# Side-chain swaps in a nanobody designed against methylglyoxal synthase

The target was methylglyoxal synthase from *Vibrio campbellii*.

Target sequence: MQKTTRTMPAHKHVALVAHDNCKPELLRWVKENKEKLQSHFLYATGTTGHMLSKETGLAIKSMISGPMGGDQQLGALISEGNIDVLVFFWDPLNAVPHDPDVKALLRIASVWNIPVATNRATAKFLFNSPLIDQEVDIEVPDYDAYLAERT

Starting nanobody sequence: QVQLVESVGGLVQPGDSLRLSCAASGPVREFNSMAWFRQVPGKEREFVSHISAWDDTKYADSVEGRFTISRDSAKRTVYLQMNTLAPEDTAAYYCAANLVGLLPFDDPEIYDSWGQGTLVTVSS

The two are predicted to dock like this:
């Protein structure tokens, strides 16, 4: 597929997602990094956004959640260039049916070439990089060129 | 340093409408949130309305249904459309903005930038 360039803004759109069993770890990480995170635009799925805002005082956009819509809404935002970073603490041992679909989210993040942190260690590297606060060019699929070739 | 400049207010009659605007000047940055507050002399600043980075809006109970907050597509100018004005709406109106994403949005302490204020007088 042909590629084009997208510029991530200096103030990133950051999705904060966790399986139910990983929500306490996500909250702890968000509390520890509140000062860095408050300079970015934060999104979360379902009731996670409500919980994080209440516990930290950060303004967070809660996406519509539920088994039928949360992953799809997040995927749409990623593909539209409206999410620049995905922090997704998932449970490799005990996923439940209404937890976000790991394969689906990781696939769409890979296709649209956004940074992903699936654990606190990766999130630490990512959010201490000078790039987190700078404009960054990334290569993304050129879907319009793809469609033009097929029609 | 970002500066916020409100439009000129005015003297109006009960039932009239008035539209205030507030434009940011200086280094360009999209604000995380923008808000309107008002103050009657001798009283604390009162929350009026807020608009988030995602265009979610909130209103004080006393103005809901009569006032509408909005902003331009560049997200550097905020507007307050005030309909059905009453003498109780007489106050100095201040726009406020916050570059960082903090709550609660109705707490004046979270806003790091403030306009000079503009007087709206509704005759009694």

All structures and binding outcomes here were computed, and none was measured.

## CDR1 and the neighbouring loops

Round 1 swapped the binder's arginine 29 to methionine in CDR1 (numbered sequentially along the chain). Compared with the starting design, this was predicted to reduce affinity sharply. Arg29 had no steady target contact, yet the variant could not be placed reliably on the target, so the contacts did not explain the loss.

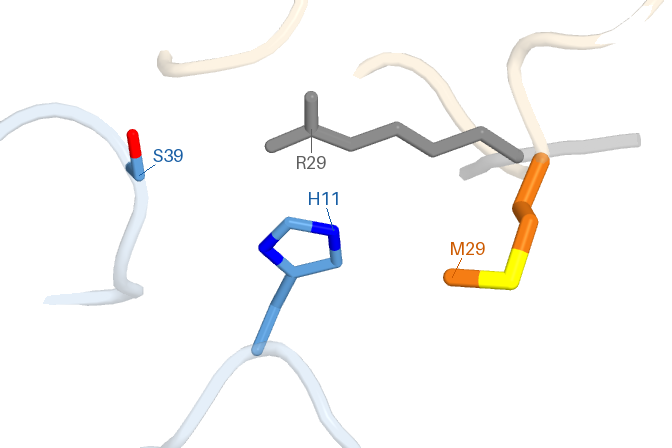
Arginine 29 to methionine, overlaid on the earlier pose, with the old side chain gray, the new one orange and target His11 and Ser39 blue. Here and below, any dashes link polar atoms that lie close in one sampled model; the description keeps to bonds found in a majority of the models.

Round 2 combined arginine 29 to aspartate, alanine 53 to leucine, valine 100 to isoleucine and glycine 101 to leucine, which greatly weakened predicted binding. Ala53 had rested on target Phe41 and Val100 on target Gln38, while Gly101 had made backbone hydrogen bonds with target Gln38 and Ala59. No reliable pose remained, perhaps because larger side chains crowded these contacts.

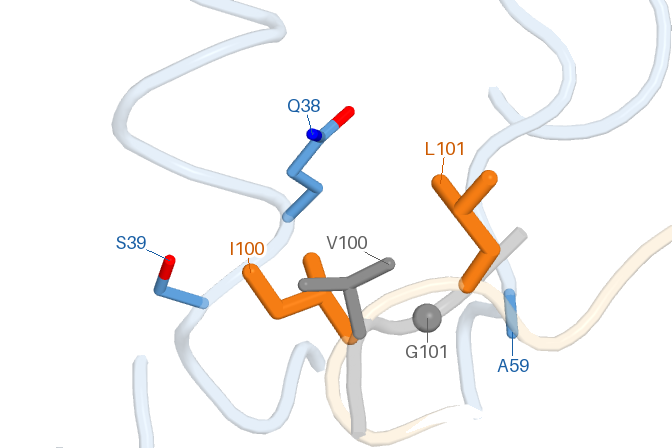
Glycine 101 to leucine and valine 100 to isoleucine, overlaid near target Gln38, Ser39 and Ala59.

Introduced in round 3, asparagine 32 to tryptophan was a large setback for modelled binding. Asn32 had lain against target Phe41, whereas the variant's placement was uncertain. The bulky indole may not have fitted beside that ring.

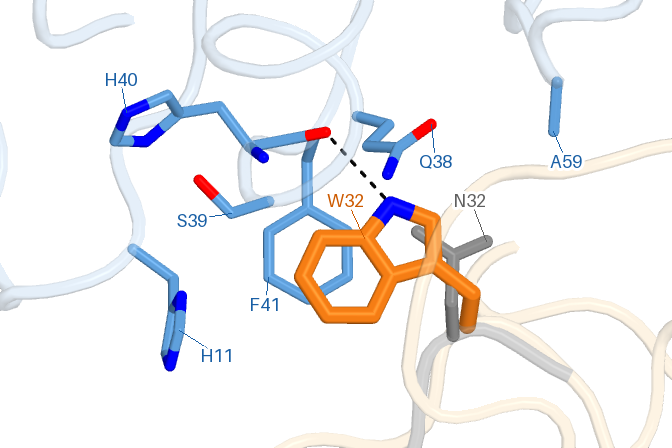
Asparagine 32 to tryptophan, near target His40 and Phe41.

In round 4, aspartate 56 to serine, valine 100 to leucine, glycine 101 to valine and leucine 102 to tryptophan made for a far worse predicted binder. Serine removed the charge behind a salt bridge to target Lys61, and the other swaps enlarged the CDR3 residues that met target Gln38. Either change could have explained the lack of a dependable pose.

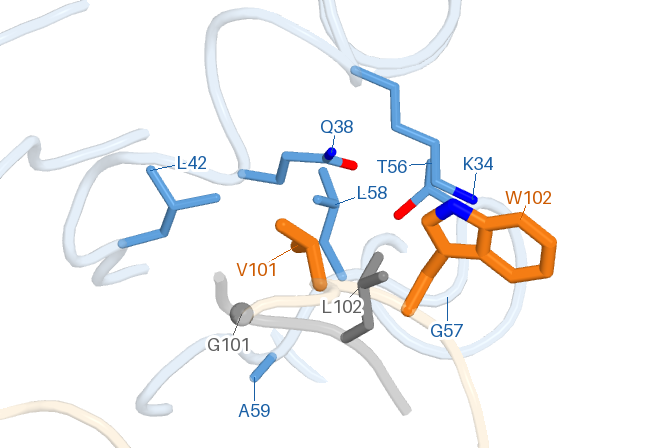
Leucine 102 to tryptophan and glycine 101 to valine, overlaid near target Gln38, Leu58 and Ala59.

Round 5 swapped asparagine 32 to histidine, serine 52 to threonine, proline 104 to aspartate and phenylalanine 105 to tyrosine. The set was predicted to roughly preserve affinity. His32 kept the packing against target Phe41, and the other swapped positions made no steady contact before or after. Nearby, Leu103 gained contact with target Ser53 while Leu102 lost target Gln38. The starting sequence remained the best design so far.

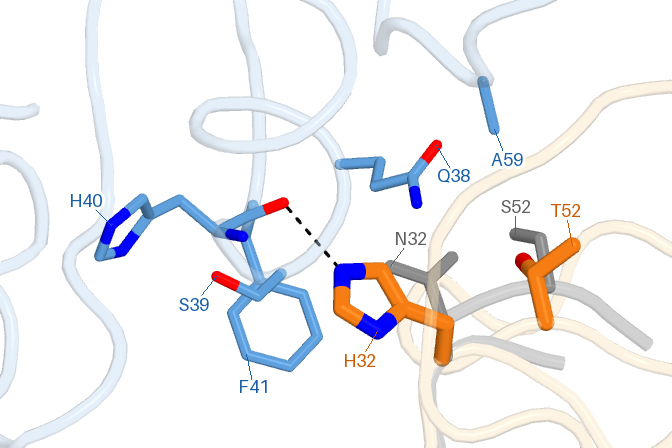
Asparagine 32 to histidine and serine 52 to threonine, with target His40, Phe41 and Ala59.

## The aromatic patch and the CDR3 backbone

In round 6, tryptophan 54 to leucine severely weakened computed binding. In CDR2, Trp54 had packed against target Phe41, Tyr43, Ile60 and Lys61 and hydrogen-bonded to Tyr43. Leucine offered neither a broad ring nor a side-chain hydrogen bond, which probably explained why no clear pose emerged.

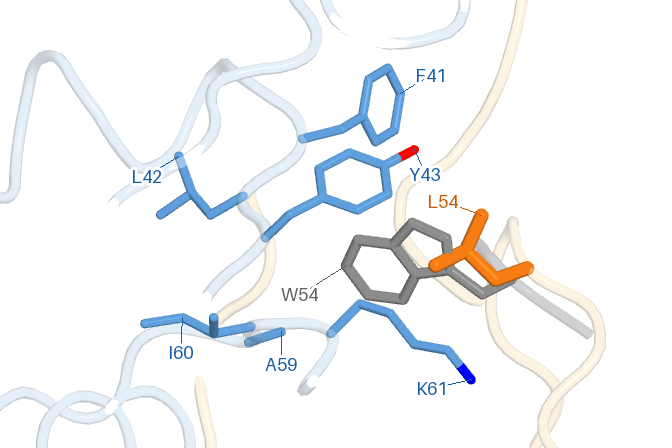
Tryptophan 54 to leucine, overlaid near target Phe41, Tyr43 and Lys61.

Introduced together in round 7, arginine 29 to lysine, aspartate 56 to glycine, glycine 101 to isoleucine and leucine 102 to isoleucine were a major setback for predicted binding. They removed the acidic partner of target Lys61 and put branching next to the backbone that paired with target Gln38 and Ala59. The pose became uncertain, but no single swap could be blamed.

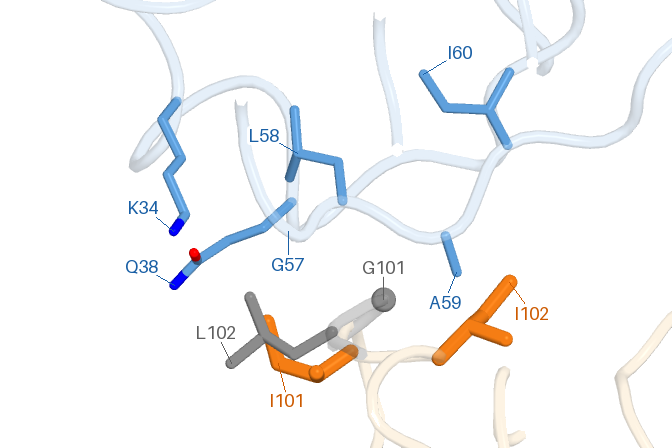
Glycine 101 to isoleucine and leucine 102 to isoleucine, overlaid near target Gln38, Leu58 and Ala59.

In round 8, arginine 29 to leucine made for a much worse modelled binder. As with methionine, the pose became unreliable although Arg29 had no steady contact to lose. Both replacements were hydrophobic, suggesting that charge or polarity mattered here.

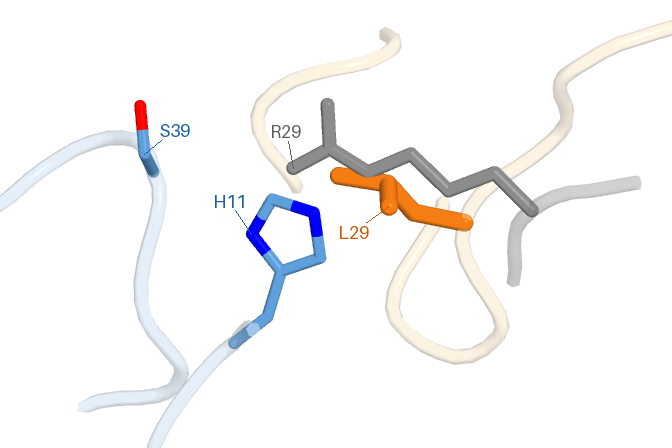
Arginine 29 to leucine, overlaid near target His11 and Ser39.

Round 9 tested glycine 101 to leucine alone. Compared with the best design so far, it was predicted to reduce affinity greatly. Gly101 had hydrogen-bonded to the backbone of target Gln38 and Ala59, and the variant had no trustworthy placement. Lacking a side chain, glycine probably allowed a close approach or a backbone bend that leucine could not.

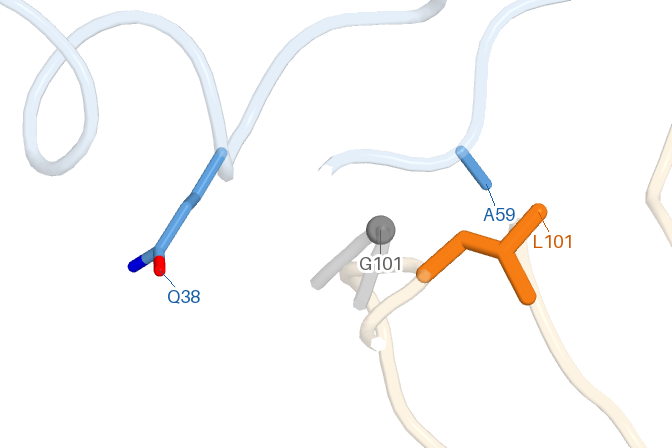
Glycine 101 to leucine, near target Gln38 and Ala59.

Round 10 combined arginine 29 to glutamine, tryptophan 54 to tyrosine, valine 100 to isoleucine and leucine 102 to isoleucine, which strongly weakened expected binding. The swaps shrank the ring lying against target Phe41 and Tyr43 and reshaped the side chains touching target Gln38. No settled pose resulted, and the individual effects could not be separated.

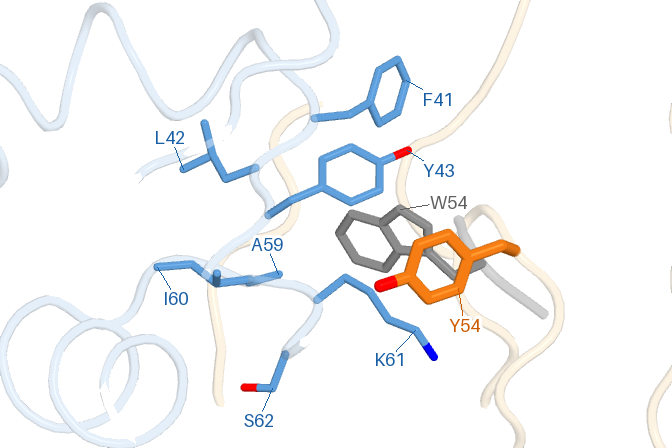
Tryptophan 54 to tyrosine, overlaid near target Phe41, Tyr43 and Lys61.

## Around target Phe41 and Ala59

Introduced in round 11, glutamate 30 to phenylalanine was a setback for predicted binding. Both Glu30 and Phe30 packed against target Phe41, so the contacts gave no clear cause. An aromatic neighbour was apparently not enough reason to replace a charged CDR1 residue with a ring.

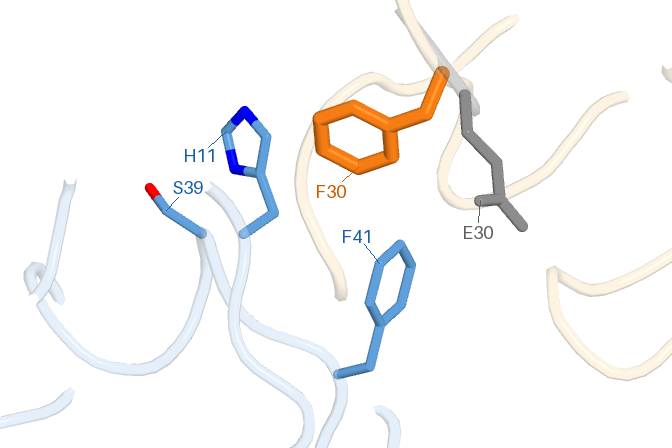
Glutamate 30 to phenylalanine, near target His11, Ser39 and Phe41.

In round 12, arginine 29 to serine, aspartate 56 to alanine, glycine 101 to tyrosine and leucine 103 to phenylalanine made for a far worse computed binder. Leu103 had lain along target Gly57, Leu58 and Ala59, with a backbone hydrogen bond to Gly57. The variant could not be placed reliably, but it also lacked Arg29, Gly101 and the salt bridge to target Lys61, leaving the role of Phe103 unclear.

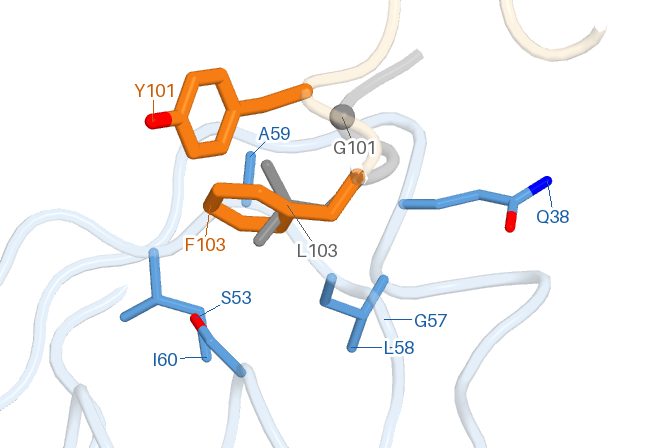
Leucine 103 to phenylalanine and glycine 101 to tyrosine, overlaid near target Gln38, Gly57, Leu58 and Ala59.

Round 13 isolated tryptophan 54 to tyrosine, which was predicted to reduce affinity steeply. Although tyrosine was aromatic and able to hydrogen-bond, it gave no dependable pose. Together with the leucine result, this suggested that the patch formed by target Phe41, Tyr43 and Lys61 needed the size and geometry of the indole.

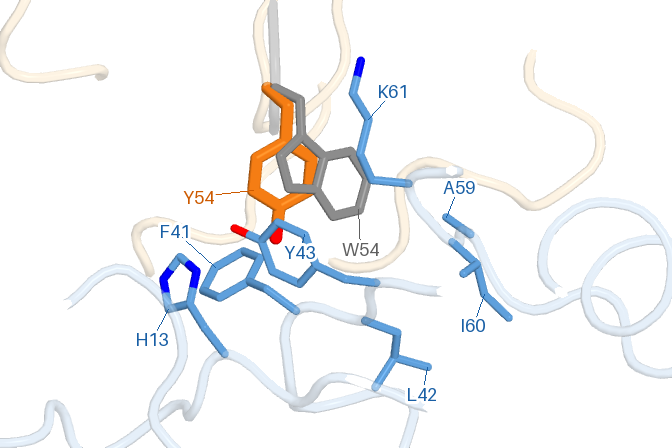
Tryptophan 54 to tyrosine, overlaid near target His13, Phe41, Tyr43 and Lys61.

In round 14, asparagine 32 to glutamine improved predicted binding. Gln32 still packed against target Phe41 and added a hydrogen bond to the backbone of target His40. The extra methylene probably brought the amide within reach while keeping the side chain slender, whereas histidine had only maintained the packing and tryptophan had seemed too bulky. This variant replaced the starting sequence as the best design so far.

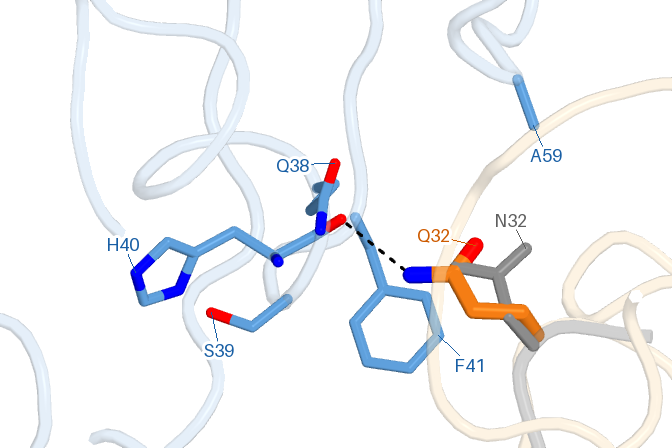
Asparagine 32 to glutamine, near target His40 and Phe41.

## CDR3 and the margins of the interface

Introduced into the Gln32 design in round 15, serine 52 to arginine, leucine 99 to alanine, valine 100 to threonine and phenylalanine 105 to tyrosine were a large setback for modelled binding. Leu99 had grazed target Gln38 and Ser39, Val100 had packed against Gln38, and Phe105 had by then met target Ala59. Reduced hydrophobic packing or the long, charged Arg52 might have caused the uncertain pose. Tyr105 had been tolerated among different swaps in round 5.

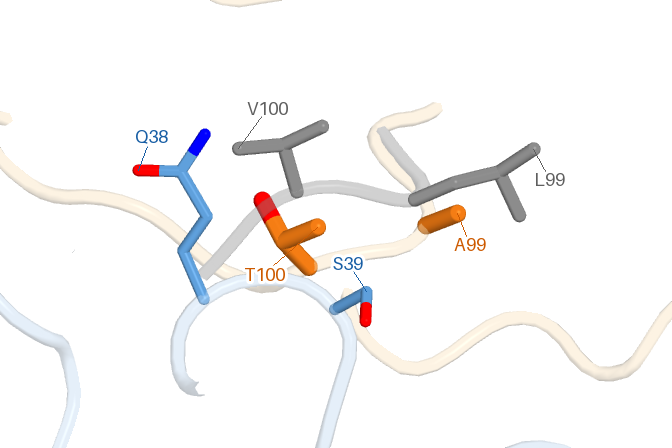
Valine 100 to threonine and leucine 99 to alanine, overlaid near target Gln38 and Ser39.

In round 16, serine 33 to alanine, serine 52 to asparagine, asparagine 98 to threonine and proline 104 to serine made for a better predicted binder than the Gln32 design. None of these positions touched the target steadily before or after. Elsewhere, Arg29 gained a salt bridge to target Glu135, Leu103 reached target Ser53, and Leu102 left target Gln38.

The swaps may have acted indirectly by adjusting the loops. The same leucine changes had brought no net gain in round 5, making the salt bridge a plausible contributor, although no individual swap could be credited. All four were carried forward.

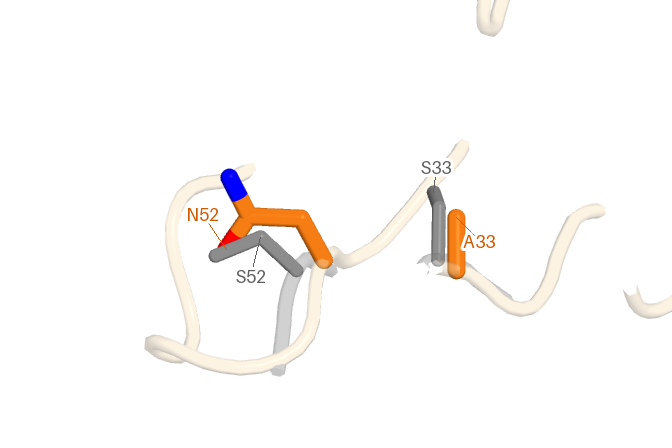
Serine 33 to alanine and serine 52 to asparagine, with no target residue close enough to be drawn.

Round 17 swapped arginine 29 to histidine, phenylalanine 31 to leucine, leucine 102 to phenylalanine and phenylalanine 105 to aspartate. Compared with the best design so far, the set was predicted to reduce affinity sharply. Arg29 had paired with target Glu135, Phe31 had brushed target Phe41, and Leu102 and Phe105 had rested on target Leu58 and Ala59, respectively. No reliable pose remained, possibly because the shorter, mostly neutral histidine could not keep the salt bridge and aspartate put a charge against a nonpolar surface.

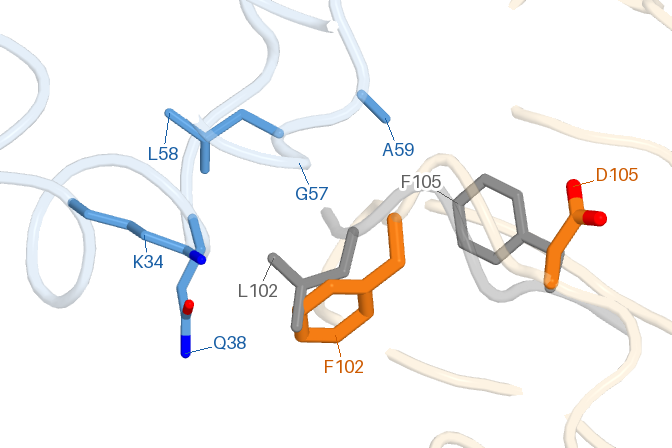
Leucine 102 to phenylalanine and phenylalanine 105 to aspartate, overlaid near target Gln38, Leu58 and Ala59.

## The whole interface

The best design overall came from round 16 and carried Gln32, Ala33, Asn52, Thr98 and Ser104. Its interface was modelled with confidence, and it was predicted to bind far better than the starting design.

Final nanobody sequence: QVQLVESVGGLVQPGDSLRLSCAASGPVREFQAMAWFRQVPGKEREFVSHINAWDDTKYADSVEGRFTISRDSAKRTVYLQMNTLAPEDTAAYYCAATLVGLLSFDDPEIYDSWGQGTLVTVSS

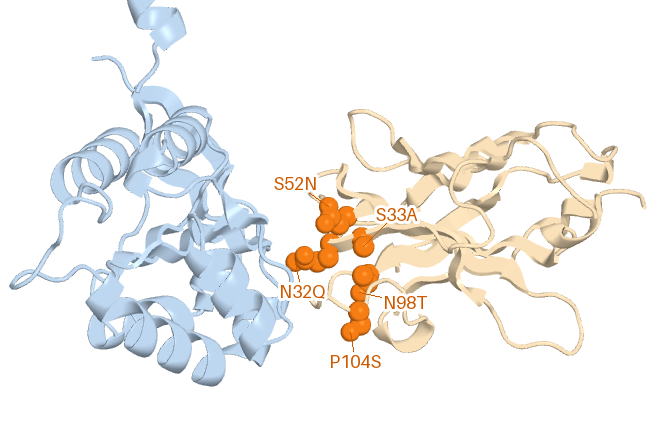
The final complex, with the target pale blue, the binder pale orange and the side chains that differ from the start as orange spheres.

The predictions favored a binder that surrounded target Phe41 with Glu30, Gln32, a small Ala53 and the broad indole of Trp54. Polar groups complemented this packing, with hydrogen bonds from Glu30 to target His13, Gln32 to the backbone of target His40, and Trp54 to target Tyr43. A basic Arg29 and an acidic Asp56 paired with target Glu135 and Lys61, respectively.

In CDR3, they favored glycine at position 101 for backbone pairing with target Gln38 and Ala59. Around it, hydrophobic Val100, Leu102, Leu103 and Phe105 covered target Gln38 and the stretch from Gly57 to Ala59, although these binder positions were only varied in combinations. The clearest changes to avoid were hydrophobic replacements for Arg29 or Glu30, a bulky indole at position 32, smaller substitutes for Trp54, and added bulk at position 101.